The target is a DUF4440 domain-containing protein from Flavobacteriaceae.

Target sequence: MIFQKIRLLFISIILLQASLSYSQETYEDILGRTYVPANQELYETIVSLDKKLFDAYNSCDMDVQTALYSEDLEFFHDEGGLSTSKKQVLTALENNICNKVSRTLIDGSLEVYPIKDYGAVIMGYHTFNNKETPENKTQASRFVMIWKKTDENWTVTRVISLH

Starting minibinder: GRDLTLEEATRLAAELAERYGKDAGKIRALLDRLENTEPEDEDDEFDLKSQIFSQIRGLLAALGPAQAGDPDVRALKRFYKKNSAPFNPWAN

Folding the sequences together gives this model.
């Protein structure tokens, strides 16, 4: 009876210590973590949508861009502020980007995470070239984008564009 | 130089259009269009301003070297860049 109680106490202590060790990560562990997609099919789908959007961005395909942005779009640009109007974003794309600016994705920088019962988030790095200011250095910019799935269709609902 | 207000920039741009007629006369037409068009809503107002300020920036950038040295041209370039710096989706 006493030996059984001591044995159960040791097992409980070991399980508690393992749980605590498992939950504590050092800052260095987080910084060294390698991304691996949890869902390969979702990763490939969202990467394909990113390519479709930015092929359209780079070629001034306003029909594709209109179809891929949701009506409830919120576009957060750290230098330009918040836009909550899809129409204004599309107007700015046509007037300020088309035939002037192109995007290049940094190969291997994409991370995709599911959002339960909604869609997915993508984040990564890209660079831009502006034909009107070709002397400016293009620096890698971080981005986050939220895709919503509605039936078989995907639309962008949130953008965080950093510079 | 201090920053121009919108009213000051509009008046100065109109004066510049008179000063340089052939080279800057289209600026006057753009200012008139902005003043005389009543947008139906905020989205239409944004579209109008975005187009007009972008076109004025282009006309100022296209002025020749003699006009580009004019302090008023430089002040207007700064105003329209700063106050109509287009929202650049994804880019800076």
């Amino acid at each position: 009876m006493i030996f059984q109680k001591i044995r159960l106490l040791f097992i409980s202590i070991i399980l508690l210590q393992a749980s605590l060790s498992y939950s504590q990560e050092t800052y260095e562990d987080i910084l060294g973590r390698t991304y691996v997609p949890a869902n390969q099919e979702l990763y490939e789908t969202i990467v394909s949508l990113d390519k479709k959007l930015f092929d359209a961005y780079n070629s001034c395909d306003m029909d594709v861009q209109t179809a891929l942005y949701s009506e409830d779009l919120e576009f957060f640009h750290d230098e330009g502020g918040l836009s909550t109007s899809k129409k204004q974003v599309l107007t700015a794309l046509e007037n300020n980007i088309c035939n002037k600016v192109s995007r290049t994705l940094i190969d291997g920088s994409l991370e995709v995470y599911p959002i339960k019962d909604y869609g997915a988030v993508i984040m990564g790095y890209h660079t831009f070239n502006n034909k009107e200011t070709p002397e400016n250095k293009t620096q890698a910019s971080r981005f986050v984008m939220i895709w919503k799935k509605t039936d078989e269709n995907w639309t962008v609902t949130r953008v965080i564009s950093l510079h | 130089g201090r920053d121009l207000t919108l009213e000051e920039a509009t008046r100065l741009a109109a004066e510049l259009a008179e000063r340089y007629g052939k080279d800057a006369g289209k600026i006057r037409a753009l200012l008139d269009r902005l003043e005389n068009t009543e947008p139906e809503d905020e989205d239409d107002e944004f579209d109008l301003k975005s187009q007009i300020f972008s076109q004025i920036r282009g006309l100022l950038a296209a002025l020749g070297p003699a006009q580009a040295g004019d302090p008023d041209v430089r002040a207007l370039k700064r105003f329209y860049k700063k106050n109509s710096a287009p929202f650049n989706p994804w880019a800076n």

Every structure and every effect on binding that we discuss is computed, and none has been measured.

## Mutant 1: Gln51→Ile

We begin in the binder's third helix with Gln51→Ile, at a residue that only grazes the target's Asn95. The mutant is predicted to bind about as well as the parent sequence, our best design so far, which we keep. Its placement on the target is uncertain, but the glutamine probably had little to lose.

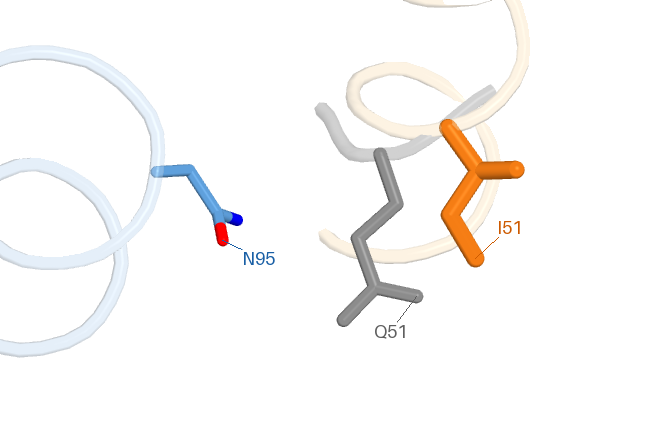
Gln51→Ile overlaid on the parent's pose near Asn95, with the old side chain in gray, the new one in orange and target residues in blue. Only one of the repeated predictions is pictured each time, with dashes for its possible hydrogen bonds; the text counts only contacts that most of the models share.

## Mutant 2: Ser50→Asp

Next door, Ser50→Asp replaces another residue that brushes the target's Asn95. Predicted binding hardly moves, and the parent sequence stays. The aspartate hydrogen-bonds to Asn95, but nearby packing is both gained and lost, so the effects may cancel.

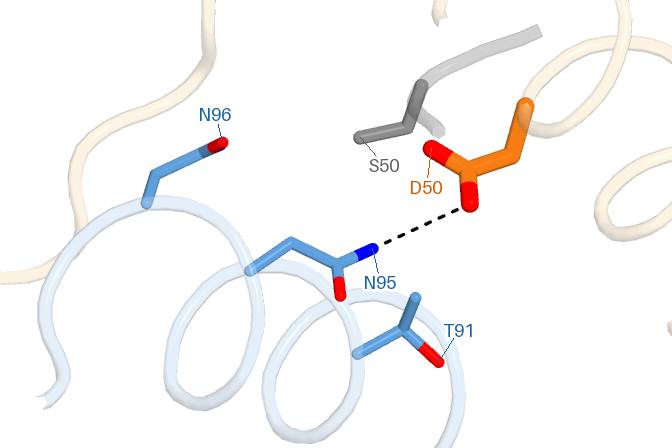
Ser50→Asp with target residues Thr91, Asn95 and Asn96.

## Mutant 3: Asp43→Glu

Earlier in that helix, Asp43 hydrogen-bonds to the target's Ser85 and Gln88 and rests against its Lys87. With Asp43→Glu, the design is predicted to bind much as before, so we leave the change behind. The longer side chain keeps the Ser85 bond and forms a salt bridge with Lys87 but lets go of Gln88, apparently an even trade.

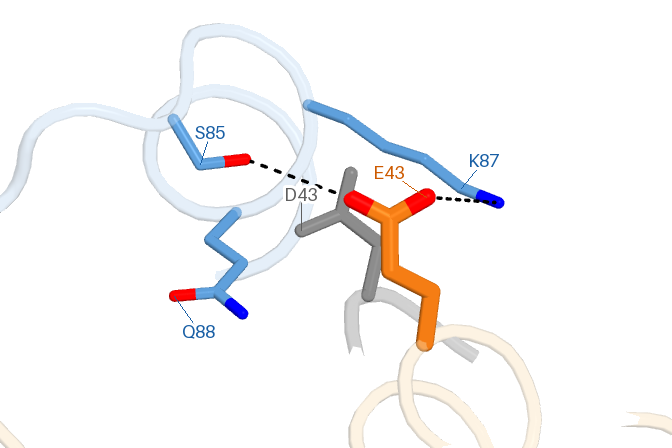
Asp43→Glu beside the target's Ser85, Lys87 and Gln88.

## Mutant 4: Asp43→Thr

Asp43→Thr removes the charge from that same partner of the target's Ser85, Lys87 and Gln88. The predicted outcome is a tie, and we keep the parent sequence. We have no reliable pose for the threonine, though the result suggests that an acid is not essential here.

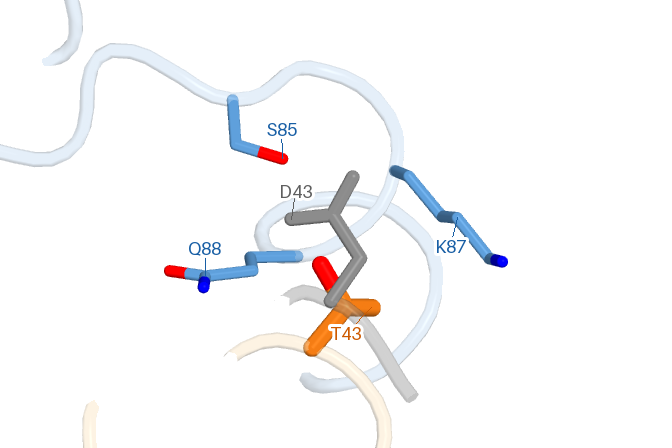
Asp43→Thr and the target's Ser85, Lys87 and Gln88.

## Mutant 5: Phe46→Glu and Ala91→Lys

Phe46→Glu alters a third-helix residue lying against the target's Gln88. Ala91→Lys falls in the binder's terminal loop, where the alanine touches the target's Phe128 and its backbone hydrogen-bonds to His77. This mutant is predicted to bind worse and is dropped. Its pose is uncertain. Both changes put a charge where a nonpolar side chain was packing, and either could be responsible.

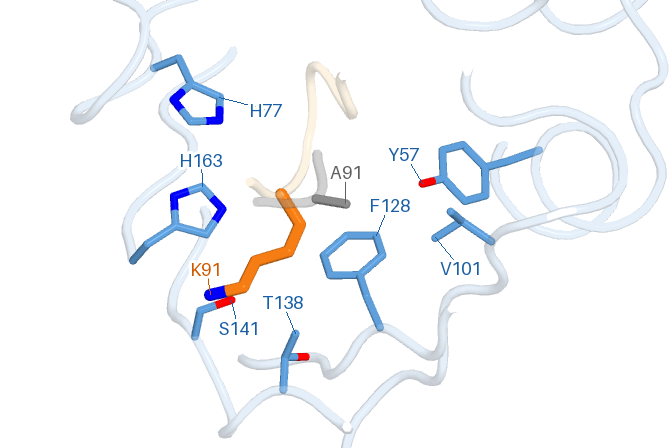
Ala91→Lys among target residues including Tyr57, His77, Phe128 and His163.

## Mutant 6: Ala91→Ser

Ala91→Ser adds just a hydroxyl to the residue that meets the target's His77 and Phe128. We see no real difference in predicted binding, and the alanine stays. Serine preserves both interactions, probably because it is small enough to fit the same space.

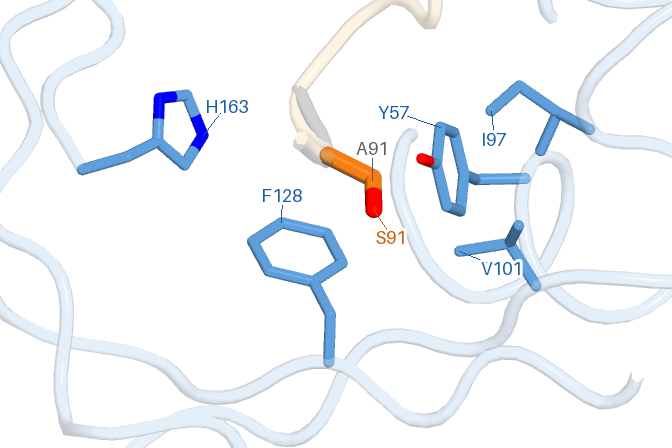
Ala91→Ser with the target's Tyr57, Ile97, Val101, Phe128 and His163.

## Mutant 7: Asp43→Glu and Gln51→Leu

Now Asp43→Glu, facing the target's Ser85, Lys87 and Gln88, joins Gln51→Leu, at the fringe of its Asn95. The pair is predicted to bind on a par with the parent sequence, which we retain. On the target, Glu43 holds Ser85 and touches Lys87 but loses Gln88, while Leu51 settles against Asn95. A leucine may gain little from so polar a neighbor.

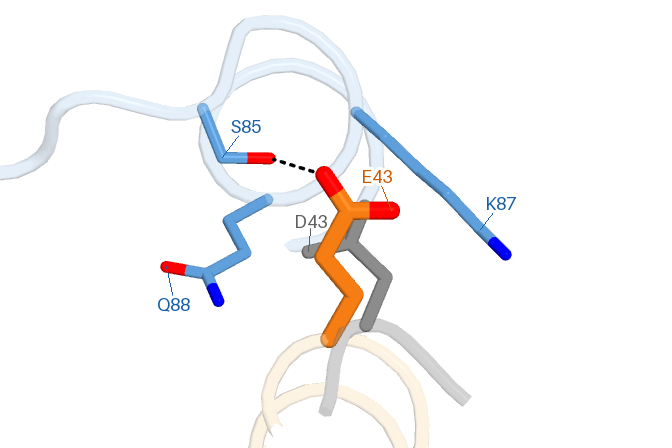
Asp43→Glu near the target's Ser85, Lys87 and Gln88.

## Mutant 8: Glu42→Tyr and Asp44→Tyr

Glu42→Tyr and Asp44→Tyr replace two acids in the third helix. Glu42 scarcely reaches the target's Gln88, whereas Asp44 forms a salt bridge with its Lys87. Predicted binding is about level, and neither change is kept. The tyrosines cannot be placed with confidence, but the salt bridge seems dispensable.

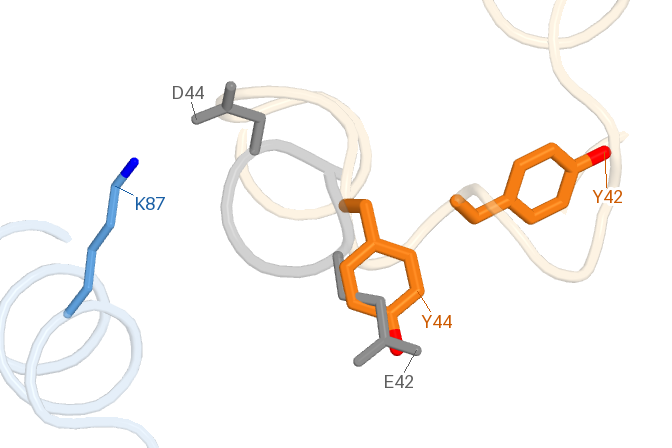
Glu42→Tyr and Asp44→Tyr overlaid on the parent's pose, with the target's Lys87.

## Mutant 9: Asp43→Arg and Ala91→Glu

Asp43→Arg reverses the charge beside the target's Ser85, Lys87 and Gln88, and Ala91→Glu changes the residue at its His77 and Phe128. Together they are predicted to bind worse, so the parent sequence stands. No dependable pose emerges. The arginine might repel Lys87, or the glutamate might crowd Phe128. Both mutants with a long, charged residue at binder position 91 have fared poorly, although each carries a second change.

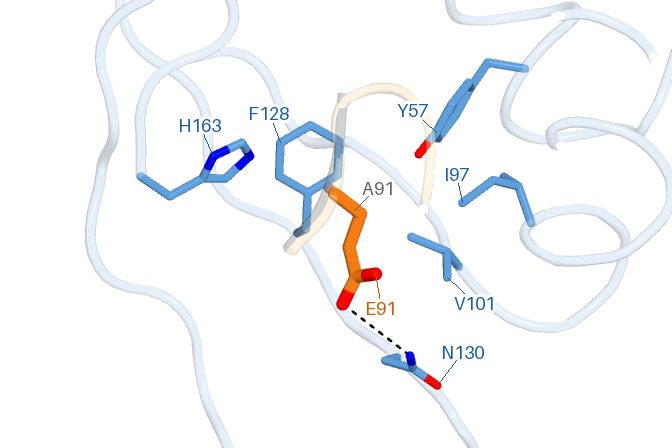
Ala91→Glu among target residues including Tyr57, Phe128, Asn130 and His163.

## Mutant 10: Asp47→Tyr

Asp47, in the third helix, both touches and hydrogen-bonds to the target's Thr91. Asp47→Tyr leaves predicted binding essentially unchanged, and we keep the aspartate. The mutant's pose is too uncertain to tell us whether the ring makes up for the old interactions.

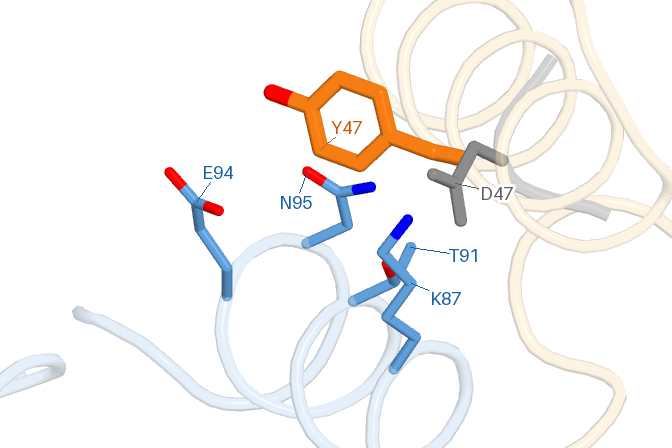
Asp47→Tyr with the target's Lys87, Thr91, Glu94 and Asn95.

## Mutant 11: Glu42→Ile and Trp90→Phe

Glu42→Ile changes the residue skimming the target's Gln88, while Trp90→Phe changes one in the terminal loop. Trp90 fills a largely hydrophobic target pocket lined by Phe54, Tyr57, Phe75, His126, Phe128, Phe143, Met145 and Val159. It also hydrogen-bonds to Tyr69 and, through its backbone, to Ser161 and His163.

This mutant is predicted to bind far better and becomes the parent sequence. Phe90 gives up the target's Tyr69 and Phe143 but keeps the other pocket interactions, and Ile42 makes no lasting contact. The binder's Asp47 and Ser50 gain hydrogen bonds to the target's Asn95. Perhaps the smaller ring seats more comfortably and lets the helix settle, but the two changes share the credit.

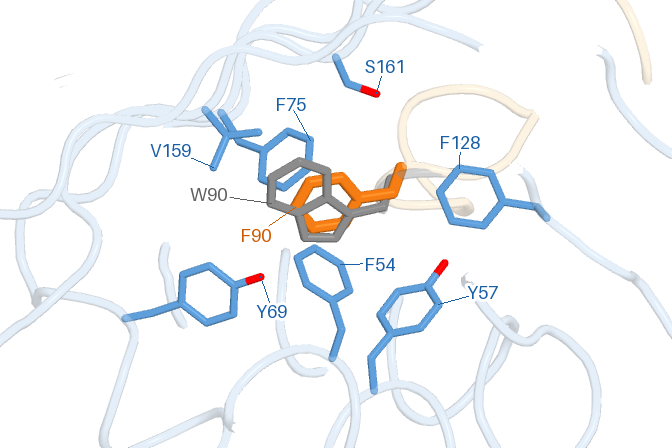
Trp90→Phe amid the target's Phe54, Tyr57, Tyr69, Phe75, Phe128, Val159 and Ser161.

## Mutant 12: Ala85→Arg

In the binder's fourth helix, Ala85 lies against the target's Glu79, and Ala85→Arg offers that acid an opposite charge. The mutant is predicted to bind far worse, and we discard it. The arginine hardly reaches Glu79. The whole binder shifts, pulling its Phe46 and Asp47 off the target's Thr91. A plausible reading is that this long, charged side chain cannot be accommodated in the original pose.

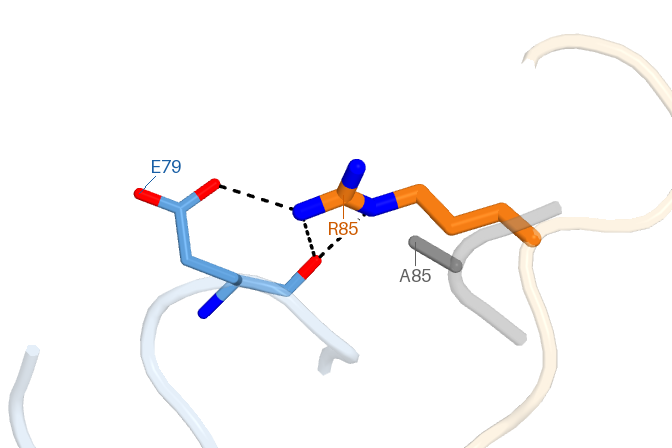
Ala85→Arg near the target's Glu79, with the parent binder overlaid on the new pose.

## Mutant 13: Ser54→Asp and Gln67→Lys

Ser54→Asp alters a third-helix residue that hydrogen-bonds to the target's Lys100 and Asn95 backbone, and through its own backbone to Asn96. Gln67→Lys lies in a loop with no steady hold on the target. The combination is predicted to bind better, and we carry both forward. Asp54 rests on Asn95 and forms a salt bridge with Lys100, despite the target's acidic Glu132 nearby. That bridge is the likeliest explanation, since Lys67 makes no steady contact, but neither change is tested alone.

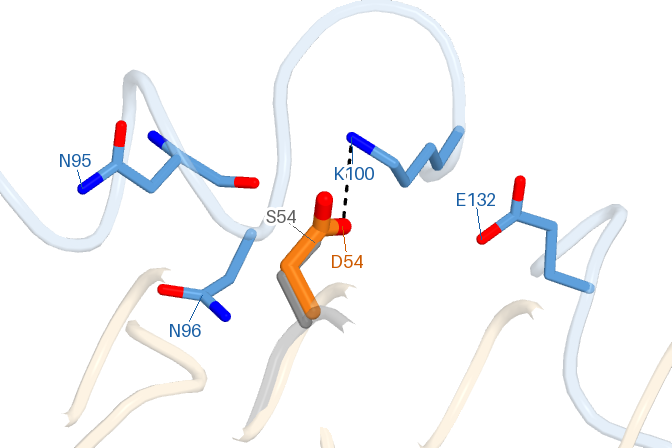
Ser54→Asp with the target's Asn95, Asn96, Lys100 and Glu132.

## Mutant 14: Ala61→Gly and Ala85→Leu

Ala61→Gly trims a third-helix residue touching the target's Glu132, and Ala85→Leu enlarges the one at its Glu79. Predicted binding comes out about equal, so both alanines remain. Gly61 keeps only a faint contact, while Leu85 packs against the target's Glu79, Gly80 and His163 and makes a backbone hydrogen bond to His77. The binder's Asn92 loses its bond to Glu79. Gains may offset losses, and bulk alone seems not to explain the arginine result.

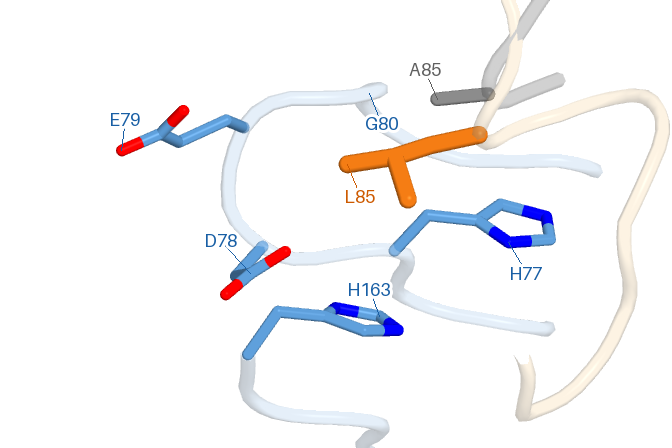
Ala85→Leu beside the target's His77, Asp78, Glu79, Gly80 and His163.

## Mutant 15: Gln51→Arg and Phe90→Trp

Gln51→Arg puts a charge at the edge of the target's Asn95. Phe90→Trp restores the original ring where phenylalanine meets the target's Phe54, Tyr57, Phe75, Phe128, Met145 and Val159. The design is predicted to bind far worse, has no trustworthy pose, and is set aside. Together with mutant 11, this suggests that the pocket prefers phenylalanine, though the arginine could also contribute.

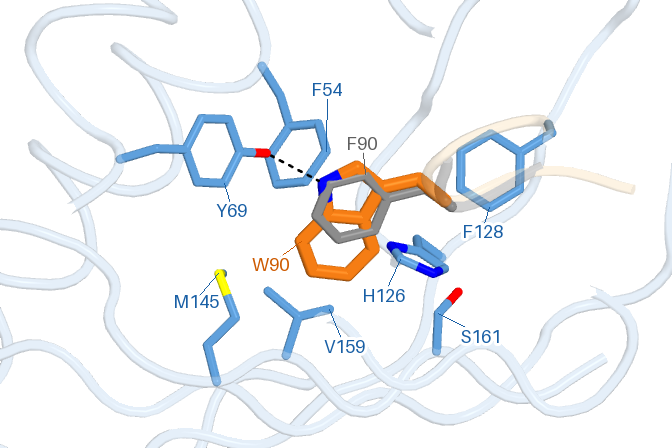
Phe90→Trp among target residues including Phe54, Tyr69, Phe128, Met145 and Val159.

## Mutant 16: Pro86→Ile

Pro86, in the fourth helix, now sits against the target's Gly80. With Pro86→Ile, the design is predicted to bind better, and it becomes the parent sequence. Isoleucine keeps that contact and also reaches the target's His77. This change stands alone, and its benefit probably comes from a branched, nonpolar side chain covering more of the target's strands.

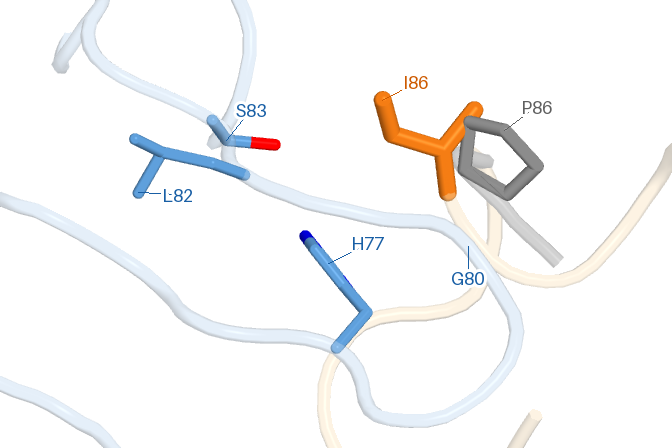
Pro86→Ile with the target's His77, Gly80, Leu82 and Ser83.

## Mutant 17: Ile42→Leu

Ile42→Leu reshapes a side chain that just brushes the target's Gln88. The two versions are predicted to bind about equally, and isoleucine stays. Leucine is just as peripheral, which probably explains the tie.

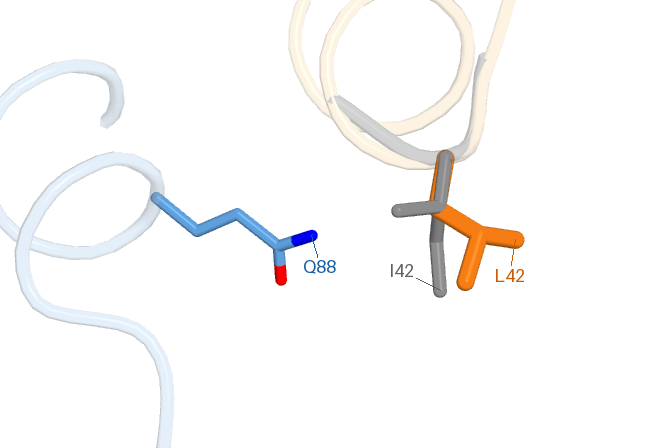
Ile42→Leu beside the target's Gln88.

## What this target wants

Our best design is mutant 16, carrying Glu42→Ile, Ser54→Asp, Gln67→Lys, Pro86→Ile and Trp90→Phe. It is predicted to bind far better than the starting design, with a confidently modelled interface.

Final minibinder: GRDLTLEEATRLAAELAERYGKDAGKIRALLDRLENTEPEDIDDEFDLKSQIFDQIRGLLAALGPAKAGDPDVRALKRFYKKNSAIFNPFAN

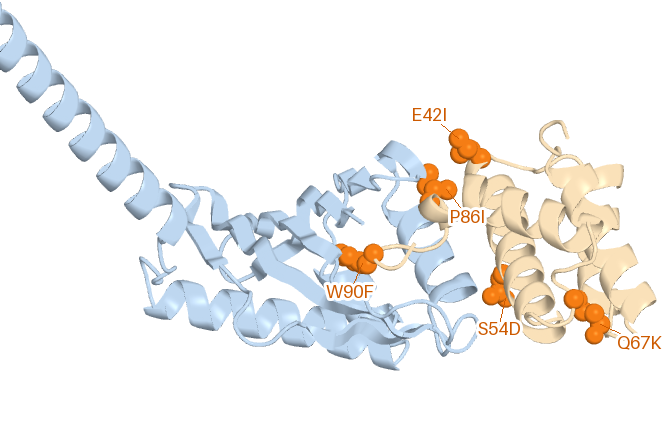
The final complex, with the target in pale blue, the binder in pale orange and side chains that differ from the start as orange spheres.

The predictions favor an anchor in the binder's terminal loop. Position 90 puts an aromatic ring in the target's hydrophobic pocket, apparently phenylalanine in preference to tryptophan, with its backbone bonded to the target's Ser161 and His163. Beside it, the binder's Pro89 packs against the target's Phe75, Ala92, Leu93 and Ile97, and its Asn92 bonds to Glu79 and His163, although neither is varied here. A small alanine or serine suits position 91, and isoleucine at 86 covers the target's His77 and Gly80.

Along the third helix, the predictions favor mostly polar partners. The binder's Asp43 pairs with the target's Lys87, its Asp47 and Ser50 bond to Asn95, its Asp54 pairs with Lys100, and its Arg57 with Glu132. The binder's Phe46 adds packing against the target's Gln88, Thr91 and Ala92. Most changes tried on this helix make little predicted difference.

The clearest thing to avoid is arginine at binder position 85. With less certainty, because these changes come in pairs, the predictions also argue against tryptophan at 90, long charged residues at 91, glutamate at 46, and arginine at 43 or 51.